User: The target is a type II toxin-antitoxin system MqsR family toxin from Piscirickettsia, possibly just one domain of it: MIKKGTSFTKPTYCLDSIKAEFDRVESLRMTGIASRSIAELDFTLQDVVDCIQELEDNNFYKTMAPYTKGFTANHDVYKINYLEVDLYIKFQKVKDFFIVSFKEE

The starting antibody Fv is: VH: QVQLQQSGPELVKPGASVKISCKASGYTFTKYLVSWVKQRPGEGPEWIGRIKPSIGSTSSTGKFKDKATLTADKSSNTAYIHLSSLTSEDSAVYFCARTRPRNRLDYWGQGTTLTVSS VL: DIQMTQSPASLSASVGEAVTITCRLSENIFGYLAWYQQKQGKSPQLLVYRGNTLAEGVPSRFSGSGSGTQFSLKINSLQPEDFGTYYCQHVYDDIYTFGGGTKLEIK

The two are predicted to dock like this:
Amino acid sequence: MIKKGTSFTKPTYCLDSIKAEFDRVESLRMTGIASRSIAELDFTLQDVVDCIQELEDNNFYKTMAPYTKGFTANHDVYKINYLEVDLYIKFQKVKDFFIVSFKEE
Amino acid sequence: QVQLQQSGPELVKPGASVKISCKASGYTFTKYLVSWVKQRPGEGPEWIGRIKPSIGSTSSTGKFKDKATLTADKSSNTAYIHLSSLTSEDSAVYFCARTRPRNRLDYWGQGTTLTVSS
Amino acid sequence: DIQMTQSPASLSASVGEAVTITCRLSENIFGYLAWYQQKQGKSPQLLVYRGNTLAEGVPSRFSGSGSGTQFSLKINSLQPEDFGTYYCQHVYDDIYTFGGGTKLEIK
């Protein structure tokens, strides 16, 4: 029985599938929160694509079960030092992949 | 000490091409972006585009997509801009600048004067 | 499209005076501006980034402020070396854009 907000040590989603989806600016899908955070970092969308393409399996941090009522999918969390910024990047898939968070930690 | 050293002035004919170099030192070249900026006499700077040297990824304004090609050579820590089909409108000083998040073009080359004269 | 207006276009001031330069955006971009100084015949130099953070080695007489749609650069107690042209700069829609500039001259 898994409690809401429980962390896991294995990713829910294949990283290669995430990278295949987010290989172009036009294919990015982001929550409003992620989009705001990217703008506050003064990242371009090409910077986001480039960063995602540099993710490796050893950047995986944890998988989170949905904590908030109404979520139906796990979140995979990655951490990477990119352009000397320590980033916290969170993905989920319901029908399509989404960037849930893209922020400085 | 961070330094970006650009190639010297160019005097060229209309229709020609030119390649301007930007050699980086004093930092890890592959950990940053390099931007290229055009400045015509009496005008403000105009951003052309940037390259991520580690992977060769570029982005640029649509205005320059057919004019400028950005490349980098990791082994020599050098970024390049190739300008083609030159006209008098391309006469300007061209700068390279190290680019970081949070709007930082924090170190600039000395500039390369390009003169296109018939 | 986002419009950015840098003002004034030119400004005359004496050594020891304070001046303020402003950049205004037509809407909030949720990012911040950077400020650059350019002396005649030289490359631009970063002064302020993230709206209010001084770049390394920049004297404390420079300060940046603002958020949202209005950003300012203030120079307290002008020195002879402060005369030149100042530019704001933002990132929006994947384009780095410089302001029109403010030429600061000796009165």

Where does the antibody sit?

Expert: It covers a largely acidic surface. The heavy chain meets target Asp47, Asp50 and Glu54 on a helix, along with Tyr82, Leu83 and Glu84. The light chain lies mainly along the target stretch from Arg36 to Leu45. Numbering is sequential along each chain. All structures and binding effects here come from computational prediction, with nothing measured.

User: What happens in the first trial, heavy-chain Arg102Gly?

Expert: Arg102, in CDR-H3, forms a salt bridge with target Glu104 and a backbone hydrogen bond with Leu41. The variant is predicted to bind more tightly and becomes the working design. Gly102 only grazes target Leu41, Asp42 and Phe43, while light-chain Val91 gains contact with Asp42. Heavy-chain Tyr32 and Arg100 lose their polar bonds to target Glu84, though Arg100 now rests against it. The flexible glycine may let the loop settle differently, but the contacts offer no clear explanation.

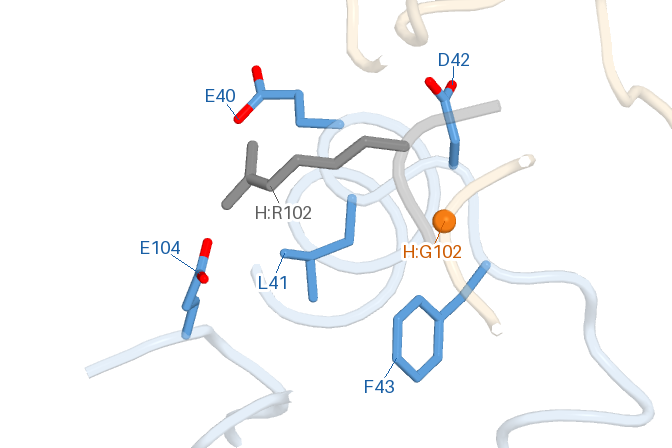
Heavy-chain Arg102Gly is shown near target Leu41, Asp42, Phe43 and Glu104, with the old side chain gray, the new one orange and target residues blue. Each close-up shows one of several predicted models, with close polar atoms joined by dashes; the text goes by what most predictions agree on, which may be fewer bonds.

User: And heavy-chain Gly102Tyr, at that lightly touching position?

Expert: Predicted affinity is about the same, so glycine stays. Tyr102 lies against target Leu41 and hydrogen-bonds to Glu104, but contacts with Tyr82 and Thr44 disappear elsewhere. Arginine and tyrosine both reach Glu104 without outdoing glycine, suggesting little benefit in reaching it from here.

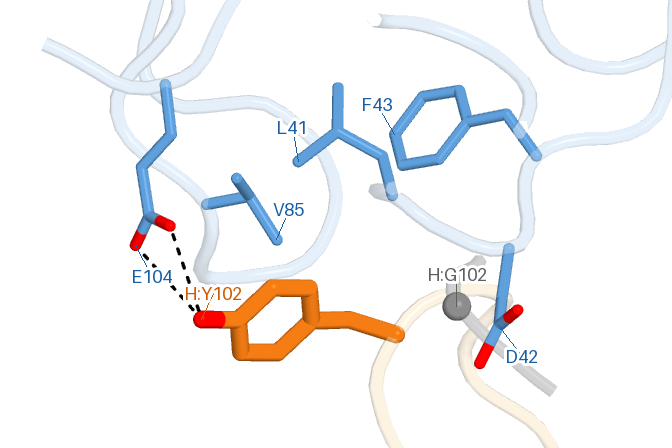
Heavy-chain Gly102Tyr is shown with target Leu41, Asp42, Phe43, Val85 and Glu104.

User: What does heavy-chain Leu33His do?

Expert: Leu33, in CDR-H1, rests against target Leu83. The substitution is expected to reduce affinity greatly and is dropped. No reliable binding arrangement emerges, so the histidine's contacts are unknown. A polar ring is probably a poor replacement in a hydrophobic pairing of leucines.

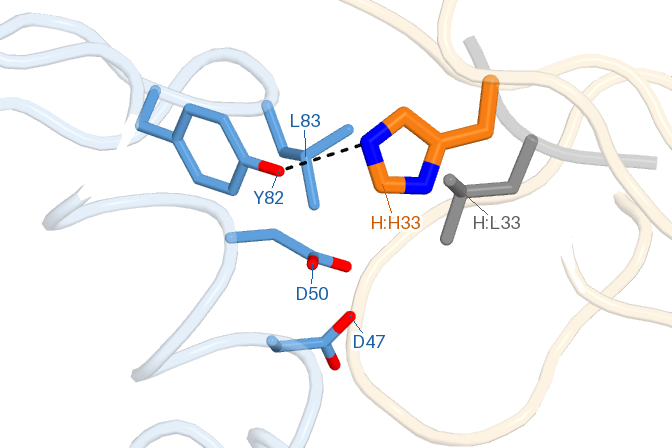
Heavy-chain Leu33His is shown with target Asp47, Asp50, Tyr82 and Leu83.

User: How about heavy-chain Pro101Lys?

Expert: Pro101, in CDR-H3, nestles among target Phe43, Asp47, Tyr82 and Leu83. With lysine, predicted affinity decreases sharply, so proline stays. Lys101 touches Phe43 and Val85, and heavy-chain Leu33 loses its hold on Leu83. A compact, rigid ring likely fits this mostly hydrophobic patch better than a long, charged side chain.

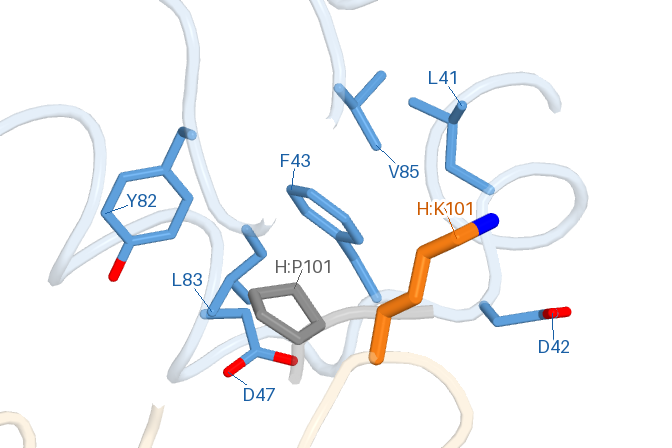
Heavy-chain Pro101Lys is shown with target Phe43, Asp47, Tyr82, Leu83 and Val85.

User: What about its neighbor, with heavy-chain Arg100Gly?

Expert: Arg100 leans on target Glu84. The variant is predicted to bind much more weakly and is set aside. Its placement on the target is too uncertain to read. Glycine removes a positive charge beside an acidic residue and may also loosen CDR-H3.

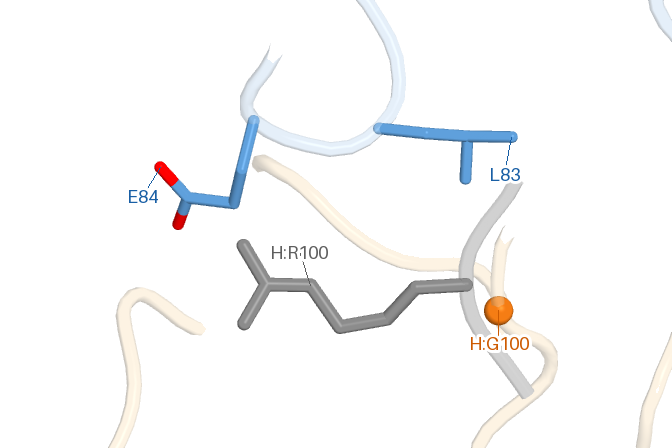
Heavy-chain Arg100Gly is shown with target Leu83 and Glu84.

User: How does light-chain Tyr32Ile fare?

Expert: This CDR-L1 tyrosine lies against target Glu40 and has a hydrogen bond to Asp42 involving the backbone. Predicted affinity decreases steeply, and tyrosine is retained. Ile32 keeps the Asp42 bond but loses the Glu40 contact, and light-chain Phe30 loses its backbone bond to Glu40. The broad ring probably helps seat the loop there.

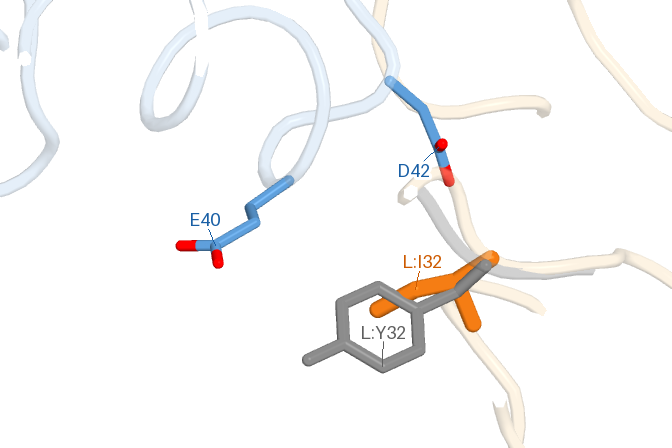
Light-chain Tyr32Ile is shown with target Glu40 and Asp42.

User: And heavy-chain Thr58Val?

Expert: Thr58, in CDR-H2, has no consistent contact with the target. Predicted affinity is essentially unchanged, and the substitution is not kept. Valine makes no lasting contact either, so the similarly sized replacement probably goes unnoticed by the target.

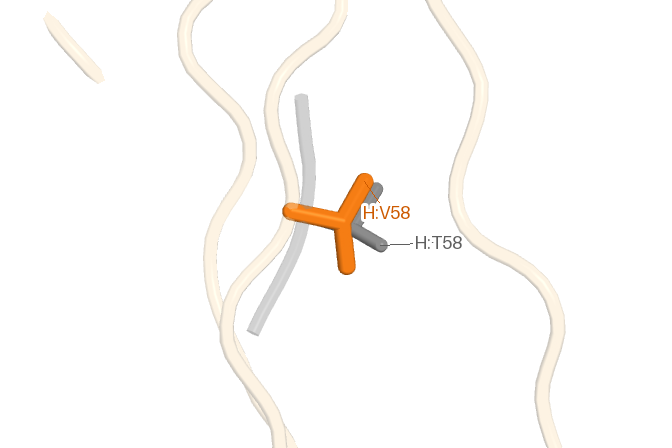
Heavy-chain Thr58Val is shown, with no target residue near enough to draw.

User: What comes of light-chain Gly31Ala?

Expert: Gly31, in CDR-L1, skims target Ala39, Glu40 and Asp42. Alanine is expected to reduce affinity, so glycine remains. Ala31 brushes only Ala39 and Asp42, while heavy-chain Arg100 regains its salt bridge to Glu84. These contacts do not account for the decline. Alanine may restrict the backbone without adding useful packing.

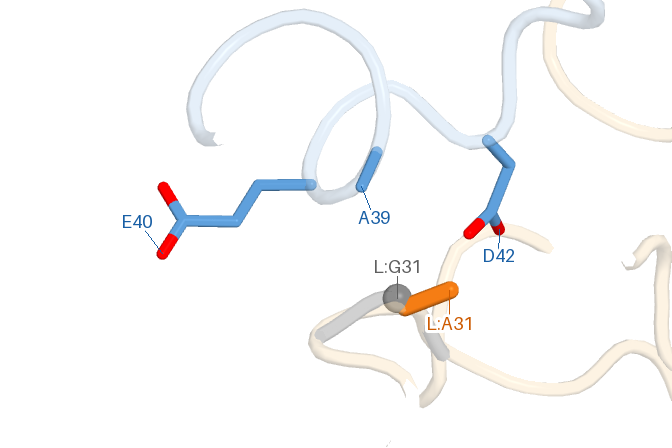
Light-chain Gly31Ala is shown with target Ala39, Glu40 and Asp42.

User: What about light-chain Ile29Leu?

Expert: Ile29 has only a glancing contact with target Ala39. The variant is predicted to bind about as tightly, and the working design stands. Leucine is just as peripheral, so either hydrophobic shape seems acceptable.

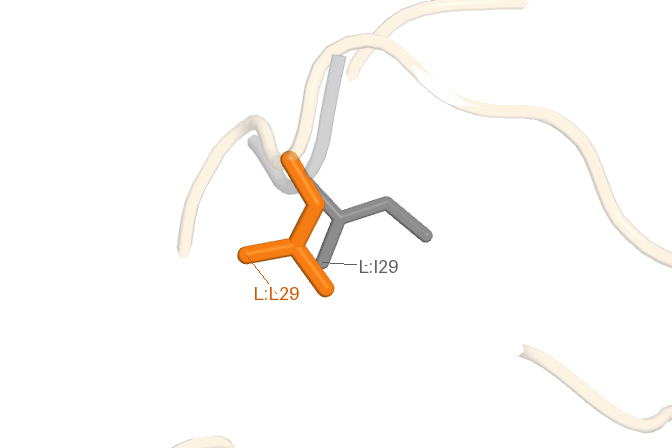
Light-chain Ile29Leu is shown, with no target residue within drawing range.

User: What happens with light-chain Asp94Ser?

Expert: Asp94, in CDR-L3, sits against target Thr44 and Leu45 and hydrogen-bonds to the backbone of Leu45 and Gln46. Serine is expected to reduce affinity substantially and is discarded. The prediction settles on no dependable complex. Aspartate probably caps the start of the target helix, accepting hydrogen bonds from exposed backbone NH groups in a way the shorter, neutral serine cannot match.

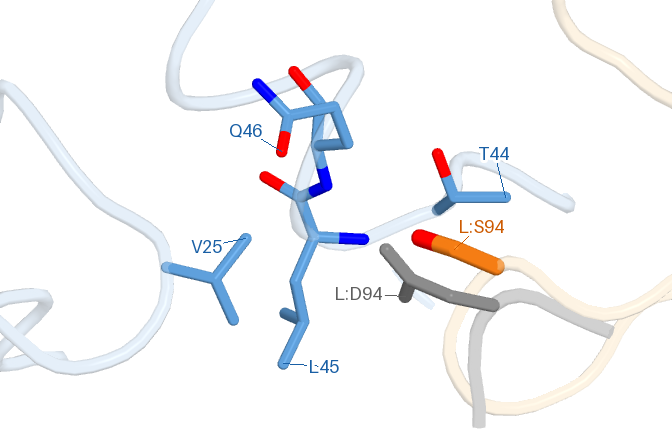
Light-chain Asp94Ser, overlaid on the earlier design's pose, is shown with target Val25, Thr44, Leu45 and Gln46.

User: And heavy-chain Lys52Tyr?

Expert: Lys52, in CDR-H2, touches target Asp50 and forms a salt bridge with Glu54. Predicted affinity increases, and Tyr52 joins Gly102 in the working design. The tyrosine spans target Asp50, Glu54, Tyr82 and Leu83 and hydrogen-bonds to Glu54. Heavy-chain Ser54 also bonds to Glu54, and heavy-chain Tyr32 to Glu84. The ring likely helps by covering hydrophobic surface while its hydroxyl still gives the acid a partner.

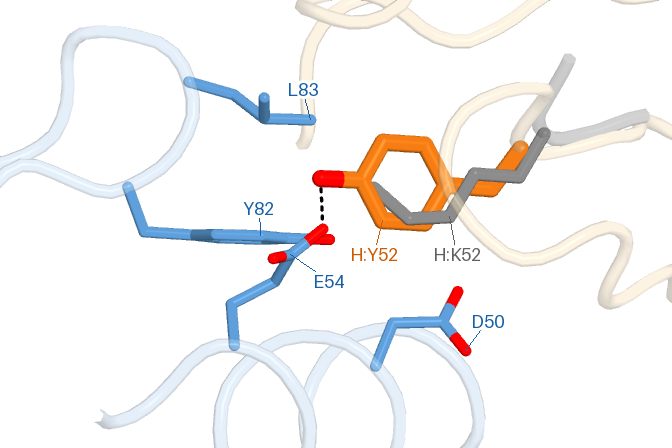
Heavy-chain Lys52Tyr is shown with target Asp50, Glu54, Tyr82 and Leu83.

User: How does heavy-chain Pro101Lys behave with Tyr52 present?

Expert: Proline still contacts target Phe43, Asp47, Tyr82 and Leu83. The lysine variant is again predicted to bind more weakly, though less drastically, and is not adopted. Lys101 reaches Phe43 and Val85 as before, and heavy-chain Arg100 loses the Glu84 salt bridge it has in this working design. The patch seems to prefer proline in both backgrounds.

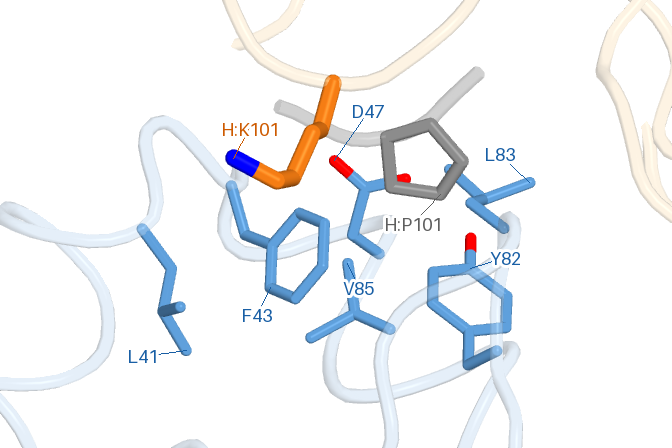
Heavy-chain Pro101Lys is shown with target Leu41, Phe43, Asp47, Tyr82, Leu83 and Val85.

User: And heavy-chain Arg100Gly in this background?

Expert: Here the substitution removes that salt bridge to target Glu84. Predicted affinity decreases, less severely than before, and arginine stays. Gly100 scarcely reaches Leu83, heavy-chain Pro101 loses Asp47 and Tyr82, and heavy-chain Tyr52 loses Leu83. Arginine may therefore support its neighbors' packing as well as supplying charge.

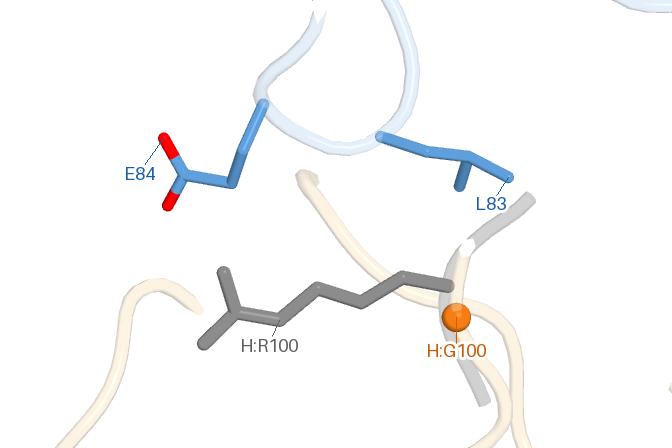
Heavy-chain Arg100Gly is shown beside target Leu83 and Glu84.

User: What does light-chain Phe30Ile do?

Expert: Phe30 lies against target Arg36 and shares a backbone hydrogen bond with Glu40. Predicted affinity holds roughly level, so phenylalanine remains. Ile30 lacks that bond but contacts Arg36, Ala39 and Glu40. The added packing may offset the loss, and an aromatic ring appears optional.

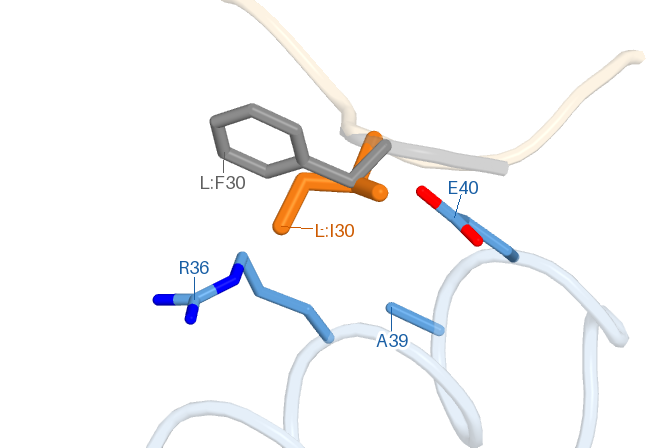
Light-chain Phe30Ile is shown with target Arg36, Ala39 and Glu40.

User: And light-chain Gly31Tyr?

Expert: Gly31 is still only lightly in touch with target Ala39, Glu40 and Asp42. Tyrosine is expected to leave affinity much the same and is not carried forward. It lies against Ala39, Asp42 and Phe43 and hydrogen-bonds to the Phe43 backbone. So large a residue fitting argues against simple crowding as alanine's problem. Tyrosine's contacts may repay a cost of replacing glycine, although the two trials have different backgrounds.

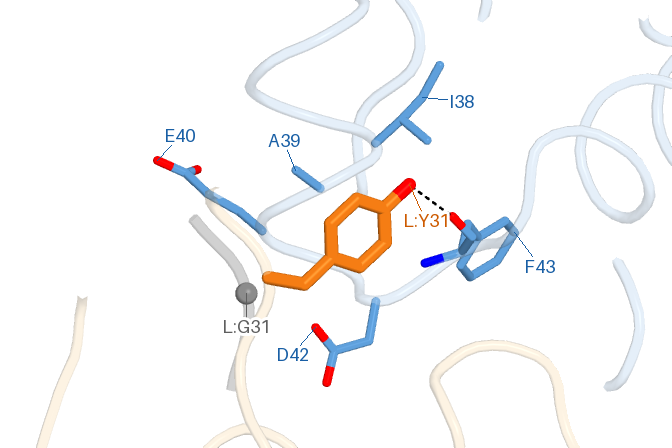
Light-chain Gly31Tyr is shown with target Ile38, Ala39, Glu40, Asp42 and Phe43.

User: Which design comes out best overall?

Expert: The one carrying heavy-chain Lys52Tyr/Arg102Gly, which has a confidently modelled interface and is predicted to bind much more tightly than the start.

Its sequence is: VH: QVQLQQSGPELVKPGASVKISCKASGYTFTKYLVSWVKQRPGEGPEWIGRIYPSIGSTSSTGKFKDKATLTADKSSNTAYIHLSSLTSEDSAVYFCARTRPGNRLDYWGQGTTLTVSS VL: DIQMTQSPASLSASVGEAVTITCRLSENIFGYLAWYQQKQGKSPQLLVYRGNTLAEGVPSRFSGSGSGTQFSLKINSLQPEDFGTYYCQHVYDDIYTFGGGTKLEIK

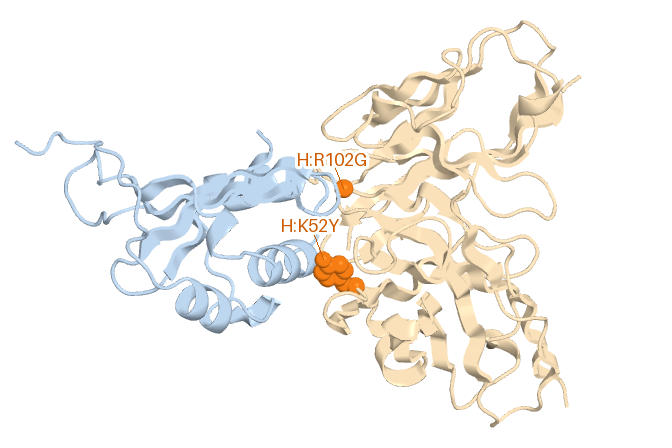
The whole final complex is shown with the target pale blue, the antibody pale orange and the side chains that differ from the start as orange spheres.

User: What does this target want from a binder?

Expert: The predictions favor close packing around target Phe43, Tyr82 and Leu83, supplied on the heavy chain by hydrophobic Leu33, compact Pro101 and aromatic Tyr52, which also bonds to Glu54. They favor heavy-chain Arg100 beside target Glu84, light-chain Tyr32 against Glu40, and light-chain Asp94 at the backbone of Leu45 and Gln46. Heavy-chain Arg50 pairs with target Asp47 and Asp50, but no trial tests it.

Heavy-chain position 102 does well with glycine or tyrosine, while heavy-chain 58 and light-chain 29 and 30 tolerate the uncharged replacements tried. On the heavy chain, the predictions argue against histidine at 33, lysine at 101 and glycine at 100. On the light chain, they disfavor alanine at 31, isoleucine at 32 and serine at 94. Despite the acidic surface, positive charge is not favored everywhere: both retained substitutions remove one.